# Changing an antibody Fv against a Thermotoga sigma-70 region 2 protein

The target is an RNA polymerase sigma-70 region 2 domain-containing protein from an unclassified Thermotoga, possibly just one domain of it.

Target sequence: MKSRTERNELFMKYIPLMRSTASRFWKKYKKKIMSYEDLYQTICYLFLYAYELWDPERGKFGPHLKNVLEYKLKAMMKGEKAPRSKEYPFSFLKPKYTLKEEVG

Starting Fv: VH: QVQLQQSGPELVRPGASVKISCKASGYTFTGYRMNWVKQRPGQGLEWIGWIRPDNGNTKYNEKFKGKATLTVDKSSSTAFMQLSSLTSEDSAVYFCATNTTDVLLYWGQGTTVTVSS VL: DIVMTQAAFSNPVTLGTSASISCRSSKSLLKDDLFYLLYWYLQRPGQSPQLLIYREFIRASGVPDRFSGSGSGTDFALRISRVEAEDVGVYYCGQALQLPYTFGTGTKLELK

In silico complex, binder last:
Amino acid sequence: MKSRTERNELFMKYIPLMRSTASRFWKKYKKKIMSYEDLYQTICYLFLYAYELWDPERGKFGPHLKNVLEYKLKAMMKGEKAPRSKEYPFSFLKPKYTLKEEVG
Amino acid sequence: QVQLQQSGPELVRPGASVKISCKASGYTFTGYRMNWVKQRPGQGLEWIGWIRPDNGNTKYNEKFKGKATLTVDKSSSTAFMQLSSLTSEDSAVYFCATNTTDVLLYWGQGTTVTVSS
Amino acid sequence: DIVMTQAAFSNPVTLGTSASISCRSSKSLLKDDLFYLLYWYLQRPGQSPQLLIYREFIRASGVPDRFSGSGSGTDFALRISRVEAEDVGVYYCGQALQLPYTFGTGTKLELK
């Protein structure tokens, strides 16, 4: 059972985790990251992505969110795009660390 | 620490042109689109367009095509907007603003342009 | 163009009470069935606009938790609990779903 109201309430509950994650990645990867706010907004986007993928029958949301944030942010540090970036192309990485879009 | 510092007020005559500037600091200038927004008293905010500083590509609100021309100088991290064929309807405060991800996050202090005969 | 509609004034409020500011779009702002590309800005007297709320409900860094956003489809609201003197100004909603980006005409929040 998933609704936007429930998702948004859960978002508020997990703000401390998202801010903690942002601070940790900012400290470790500052040279690659455009700005703190871009990183945080990317993390907020990953929350929405994690909620869409979450199957309540397979586990609690907290551990699921933590795993999604960790794995996706690490992948993006290596130049992968944010999930579903086709209409929302952005990268919180500085240009020299981002993968280029394929021409097409 | 991100700062967008705009040029000072302009008092200009109808029919003339004016070029205002927006100097960026505290972030990688070429990594963000630079937007321009018009605010007239009582009219709220109107998006004029944006420019990609990395390649100079622009998008304009159709209402401002032919009125506004957006350029950048990457070496000085400065964006420019030229307004041409000025009329009293161009009297306004003009803001530059960065387009981080999908939102205008950092705004300049505004530049007042007054068109007066 | 997506038209964003706001009333020009909110009802004047007493310090410490709640205020609610409404915004309506001419078209759904829902993107990818995930989030609304609806943003809230505050322009205090003599200042440039300040982002308050991303994507309908997400507070920007440094924005007090007494600000909250909600809505669905085409109807959106910004709520301010425990209004303070520094909250006086004009509140704009804006959309980033399609170009041209468009804003509401602003709602002025005034104290009694």

Numbering runs sequentially along each chain. Binder residues carry VH or VL, and all others belong to the target. Every structure and binding effect here comes from computation rather than measurement.

The site is mostly helical, with flanking loops. At the start, VH meets target Met34, Glu37, Asp38, Tyr88 and Phe90. VL covers a largely hydrophobic patch that includes Phe11, Cys44, Tyr45 and Leu48, and reaches the charged loop residues Arg84 and Glu87. Each step is built on and compared with the reference, the best design so far.

## Step 1: VH Tyr32→Trp

The binder is changed by VH Tyr32→Trp, in CDR-H1, and predicted binding improves. The tyrosine packs against target Met34 and Asp38 and hydrogen-bonds to Asp38. Tryptophan gives up that bond in this model but keeps the packing and extends it to Ser35, so the larger ring probably helps by covering more surface. This variant becomes the reference.

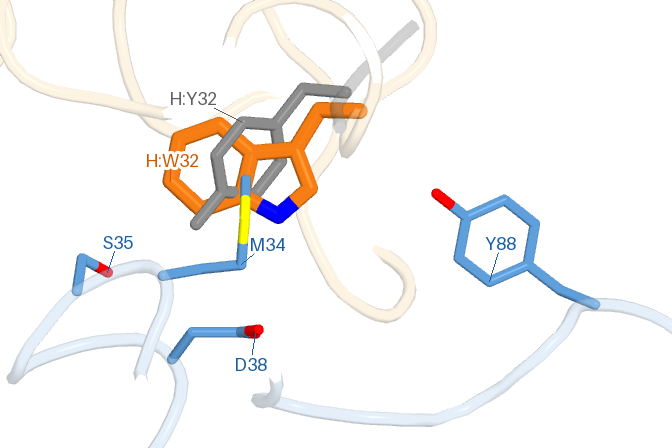
VH Tyr32→Trp, with the old side chain in gray, the new one in orange, and target Met34, Ser35, Asp38 and Tyr88 in blue. Only one of the repeated predictions is pictured each time, with dashes for its possible hydrogen bonds; the description keeps to bonds found in a majority of the models.

## Step 2: VH Thr100→Leu and VH Val103→Leu

Here VH Thr100→Leu and VH Val103→Leu together lower predicted binding sharply. The original CDR-H3 residues only graze target Asp38 and Gln41, respectively, and the variant cannot be placed with confidence. Longer hydrophobic side chains may fit poorly against this polar surface, but either change could be responsible. Neither is kept.

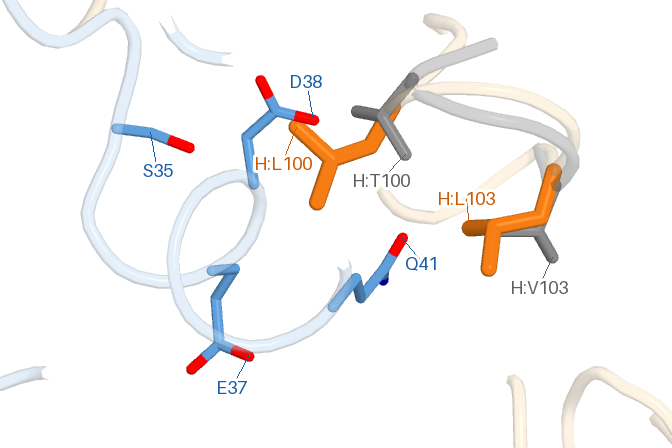
VH Thr100→Leu and VH Val103→Leu near target Ser35, Glu37, Asp38 and Gln41.

## Step 3: VH Leu105→Tyr

VH Leu105→Tyr, also in CDR-H3, is flagged as a predicted affinity gain. Leucine can only pack against target Glu37, whereas tyrosine both packs and hydrogen-bonds, a plausible advantage beside a carboxylate. Elsewhere, VH Trp32 gains a hydrogen bond to Asp38 and VL Asp32 settles against Arg84, while VL Ser61 loses a bond to Arg19. The reference now carries VH Trp32 and VH Tyr105.

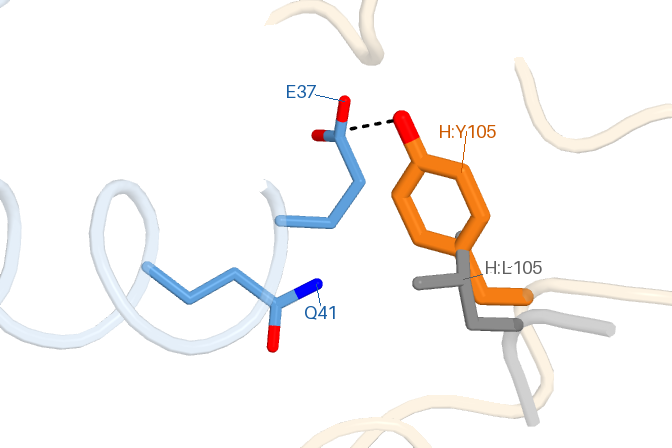
VH Leu105→Tyr beside target Glu37 and Gln41.

## Step 4: VL Phe57→Gly

The VL Phe57→Gly variant's predicted affinity drops steeply. In the reference, this CDR-L2 ring lies against target Asn8, Phe11 and Leu48. Glycine has no side chain to fill that space, which may be why no reliable pose emerges. The reference stands.

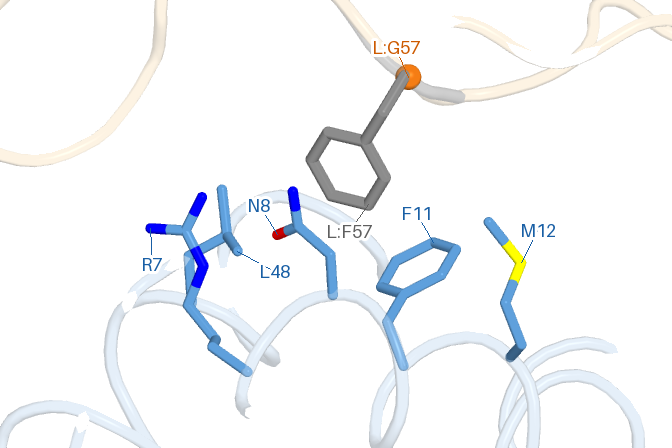
VL Phe57→Gly, laid onto the reference pose, with target Arg7, Asn8, Phe11, Met12 and Leu48.

## Step 5: VL Phe57→Asn

With VL Phe57→Asn, what follows for predicted binding is severe impairment. Again the model finds no trustworthy pose. A short polar amide is probably a poor substitute for a ring against target Phe11 and Leu48, and the change is dropped.

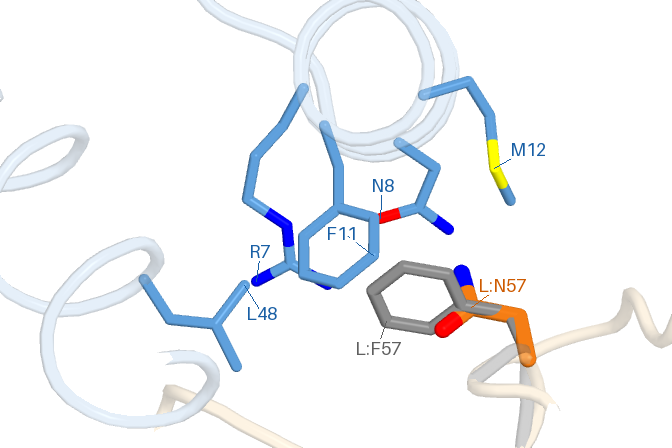
VL Phe57→Asn, superimposed on the reference pose, with target Arg7, Asn8, Phe11, Met12 and Leu48.

## Step 6: VL Asp32→Phe

Here VL Asp32→Phe, in CDR-L1, lowers modelled binding by a wide margin. Aspartate rests against target Arg84 and makes a backbone hydrogen bond with it. Phenylalanine lies against Lys86 and Glu87 instead, and the pose shifts.

VL Leu34 leaves Glu52 for Glu87, VL Phe35 leaves Tyr45 for Tyr88, and VH Tyr106 meets Glu37. The bulky ring seems to draw CDR-L1 away from the helix, and the new contacts evidently do not compensate. VL Asp32 stays.

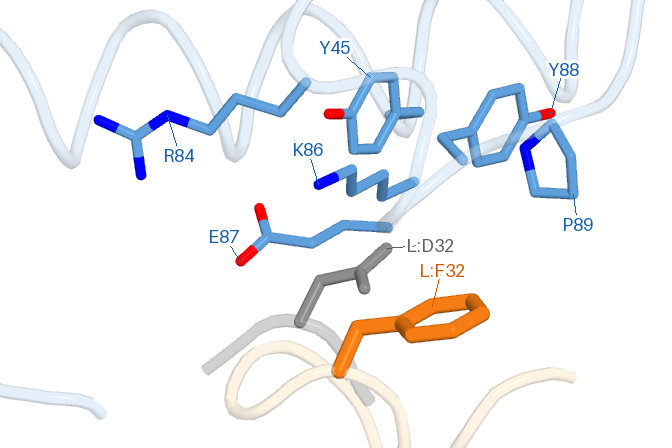
VL Asp32→Phe among target Tyr45, Arg84, Lys86, Glu87, Tyr88 and Pro89.

## Step 7: VL Asp33→Tyr and VL Tyr54→Glu

The pair VL Asp33→Tyr and VL Tyr54→Glu is flagged as a large predicted affinity loss. In the reference, VL Asp33 in CDR-L1 just brushes target Arg84, and the framework residue VL Tyr54 packs against Gln41. The variant's placement is uncertain. Added bulk in the loop or a charge in place of the framework ring could each be the cause, and both changes are discarded.

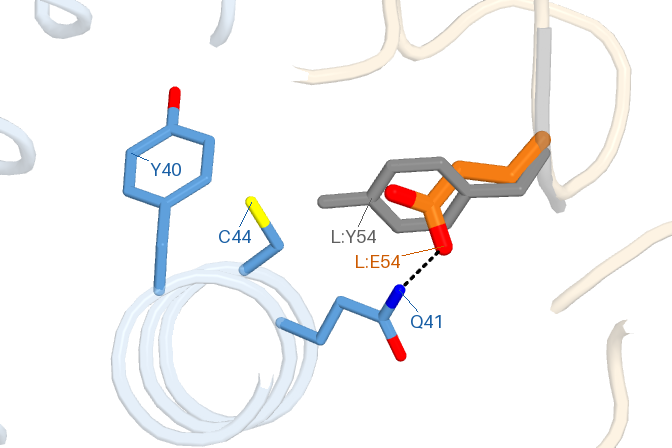
VL Tyr54→Glu near target Tyr40, Gln41 and Cys44.

## Step 8: VL Phe57→Leu

The VL Phe57→Leu variant's computed affinity decreases greatly. Leucine keeps the contact with target Phe11 but misses Asn8 and Leu48. VL Leu34 also loses Arg84, VL Arg55 loses its hydrogen bond to the Gln41 backbone, and VL Asp32 comes close to the like-charged Glu87. Hydrophobicity alone appears insufficient without the ring's breadth, and the reference keeps phenylalanine.

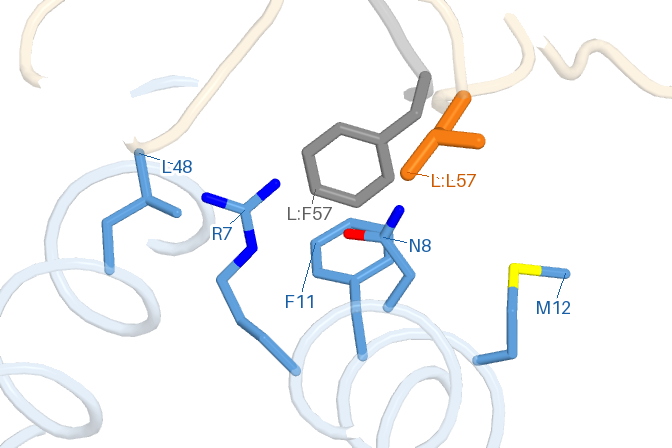
VL Phe57→Leu with target Arg7, Asn8, Phe11, Met12 and Leu48.

## Step 9: VH Arg52→Ser

Changing the binder by VH Arg52→Ser has essentially no net effect on predicted binding. This CDR-H2 arginine hardly reaches target Val103, and serine makes no lasting contact, so there is probably little to lose.

CDR-L1 rearranges somewhat: VL Asp32 trades Arg84 for the like-charged Glu87, VL Leu34 loses Glu52 and Arg84, and VL Phe35 gains Tyr88. The contacts do not explain why this costs so little. The change is not adopted.

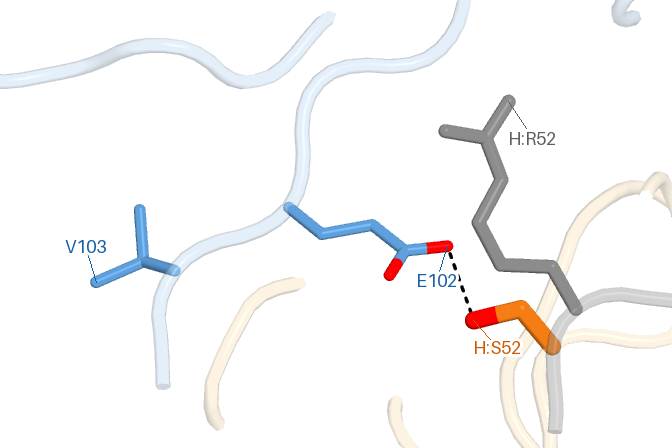
VH Arg52→Ser near target Glu102 and Val103.

## Step 10: VH Trp32→Tyr and VH Tyr105→Gly

Here VH Trp32→Tyr and VH Tyr105→Gly lower expected binding drastically. They replace the side chains that pack against and hydrogen-bond to target Asp38 and Glu37, and no dependable pose results. The starting design also has VH Tyr32, which casts suspicion on the glycine, but this comparison includes both changes. The reference is unchanged.

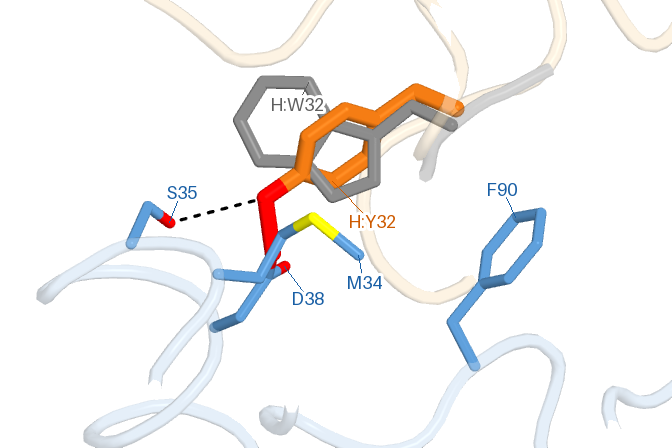
VH Trp32→Tyr with target Met34, Ser35, Asp38 and Phe90.

## Step 11: VL Asp33→Gly and VL Leu37→Ala

VL Asp33→Gly with VL Leu37→Ala, both in CDR-L1, is flagged as a large predicted affinity gain. Direct contacts explain little. The aspartate skims target Arg84, the glycine skims Glu52 and Arg84, and VL position 37 has no stable target contact before or after.

Elsewhere, VL Leu34 gains packing against Leu48, and VH Tyr106 gains a hydrogen bond to Glu37. Smaller residues may let the loop seat better, though neither change can be credited alone. Both enter the reference.

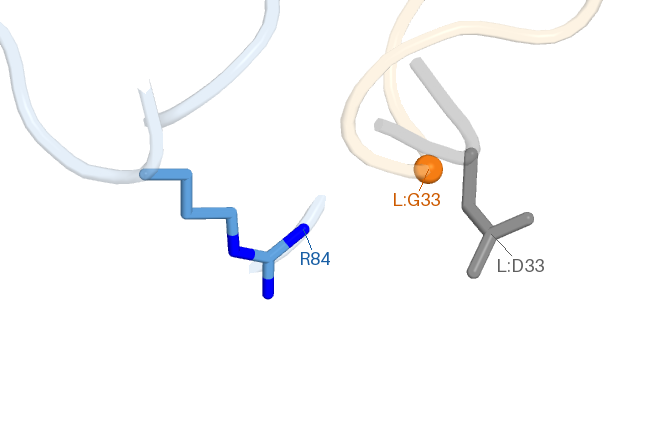
VL Asp33→Gly beside target Arg84.

## Step 12: VL Phe57→Gln

The VL Phe57→Gln variant's predicted affinity falls far below that of the new reference, where the ring packs against target Arg7, Asn8, Phe11 and Leu48. Glutamine hydrogen-bonds to Arg7 and Asn8 but loses that packing, and the VH Tyr106 bond to Glu37 disappears. Polar bonds at the rim apparently cannot replace coverage of the hydrophobic patch, so phenylalanine remains.

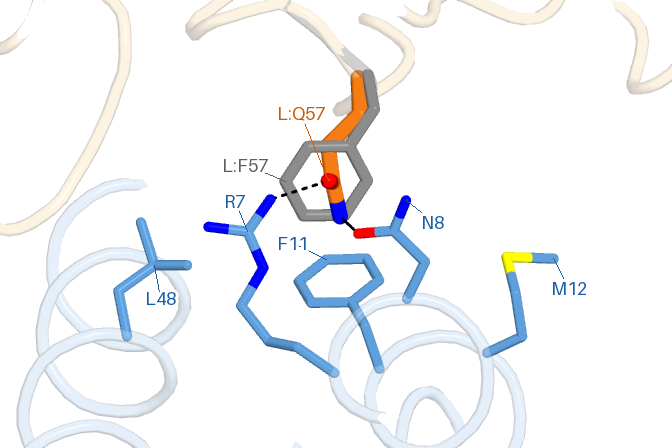
VL Phe57→Gln with target Arg7, Asn8, Phe11, Met12 and Leu48.

## Step 13: VL Leu34→Ile

What follows from VL Leu34→Ile is little net change in modelled binding. Both isomers pack against target Tyr45, Leu48, Tyr49, Glu52 and Arg84, although isoleucine lacks the backbone hydrogen bond to Arg7. This suggests that filling the space matters more than the branching pattern or that bond. The reference retains leucine.

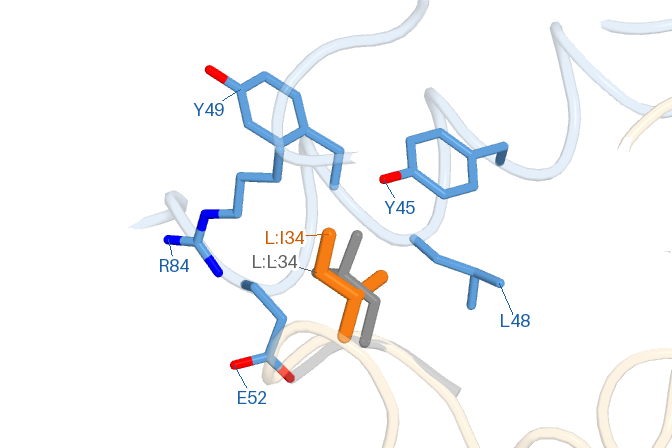
VL Leu34→Ile against target Tyr45, Leu48, Tyr49, Glu52 and Arg84.

## Step 14: VL Tyr101→Ser

Here VL Tyr101→Ser keeps predicted binding about steady. The CDR-L3 tyrosine has only a glancing contact with target Glu87, and serine has no persistent one. Removing a ring seems cheap when it covers so little of the target. The change is not carried forward.

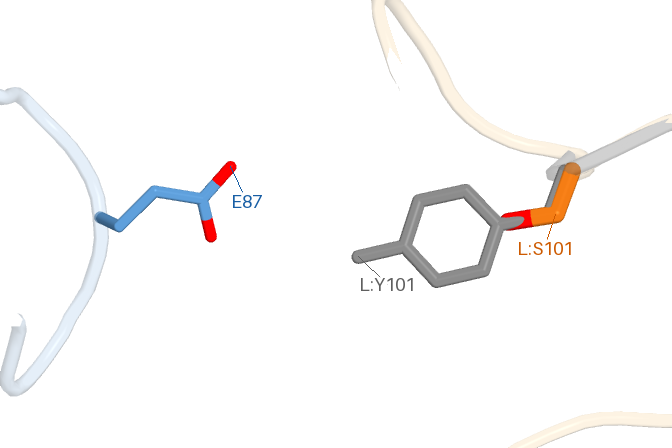
VL Tyr101→Ser near target Glu87.

## Step 15: VH Arg52→Leu

VH Arg52→Leu is flagged as roughly neutral for predicted affinity. Arginine now grazes target Tyr88 and Glu102, whereas leucine packs against Val103 with no clear benefit. Together with the serine result, this suggests a tolerant position at the edge of the interface. The reference holds.

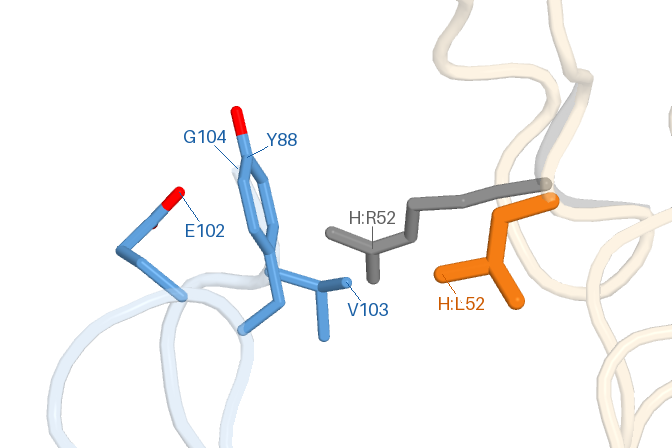
VH Arg52→Leu near target Tyr88, Glu102, Val103 and Gly104.

## The resulting design

The best design is the one from step 11, carrying VH Tyr32→Trp, VH Leu105→Tyr, VL Asp33→Gly and VL Leu37→Ala. Its interface is modelled with confidence, and its predicted binding is far better than the starting design's.

Final Fv: VH: QVQLQQSGPELVRPGASVKISCKASGYTFTGWRMNWVKQRPGQGLEWIGWIRPDNGNTKYNEKFKGKATLTVDKSSSTAFMQLSSLTSEDSAVYFCATNTTDVLYYWGQGTTVTVSS VL: DIVMTQAAFSNPVTLGTSASISCRSSKSLLKDGLFYALYWYLQRPGQSPQLLIYREFIRASGVPDRFSGSGSGTDFALRISRVEAEDVGVYYCGQALQLPYTFGTGTKLELK

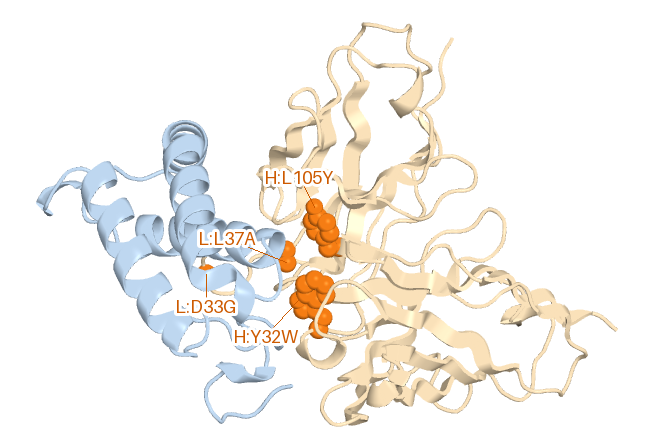
The whole final complex, with the target in pale blue, the binder in pale orange, and side chains that differ from the start as orange spheres.

## What this target wants from a binder

The predictions favor broad hydrophobic coverage of target Phe11, Tyr45 and Leu48. VL 57 does best as phenylalanine, with glycine, asparagine, leucine and glutamine all far behind, while VL 34 accepts leucine or isoleucine. VL Phe35 and VL Ile58 complete this patch, although neither is varied.

Around target Glu37 and Asp38, the predictions favor aromatic residues that can also donate hydrogen bonds: tryptophan at VH 32 and tyrosine at VH 105, supported by VH Tyr106. In CDR-L1, they favor keeping VL Asp32 beside Arg84 and pairing VL Gly33 with VL Ala37. The final model also has untested salt bridges, from VH Arg33 and VL Lys31 to Glu87 and from VL Glu56 to Arg4. VH 52 and VL 101 appear tolerant.

Besides replacing VL Phe57, the predictions argue against a bulky ring at VL 32 and against these combinations: leucines at VH 100 and VH 103, VL Tyr33 with VL Glu54, and VH Tyr32 with VH Gly105.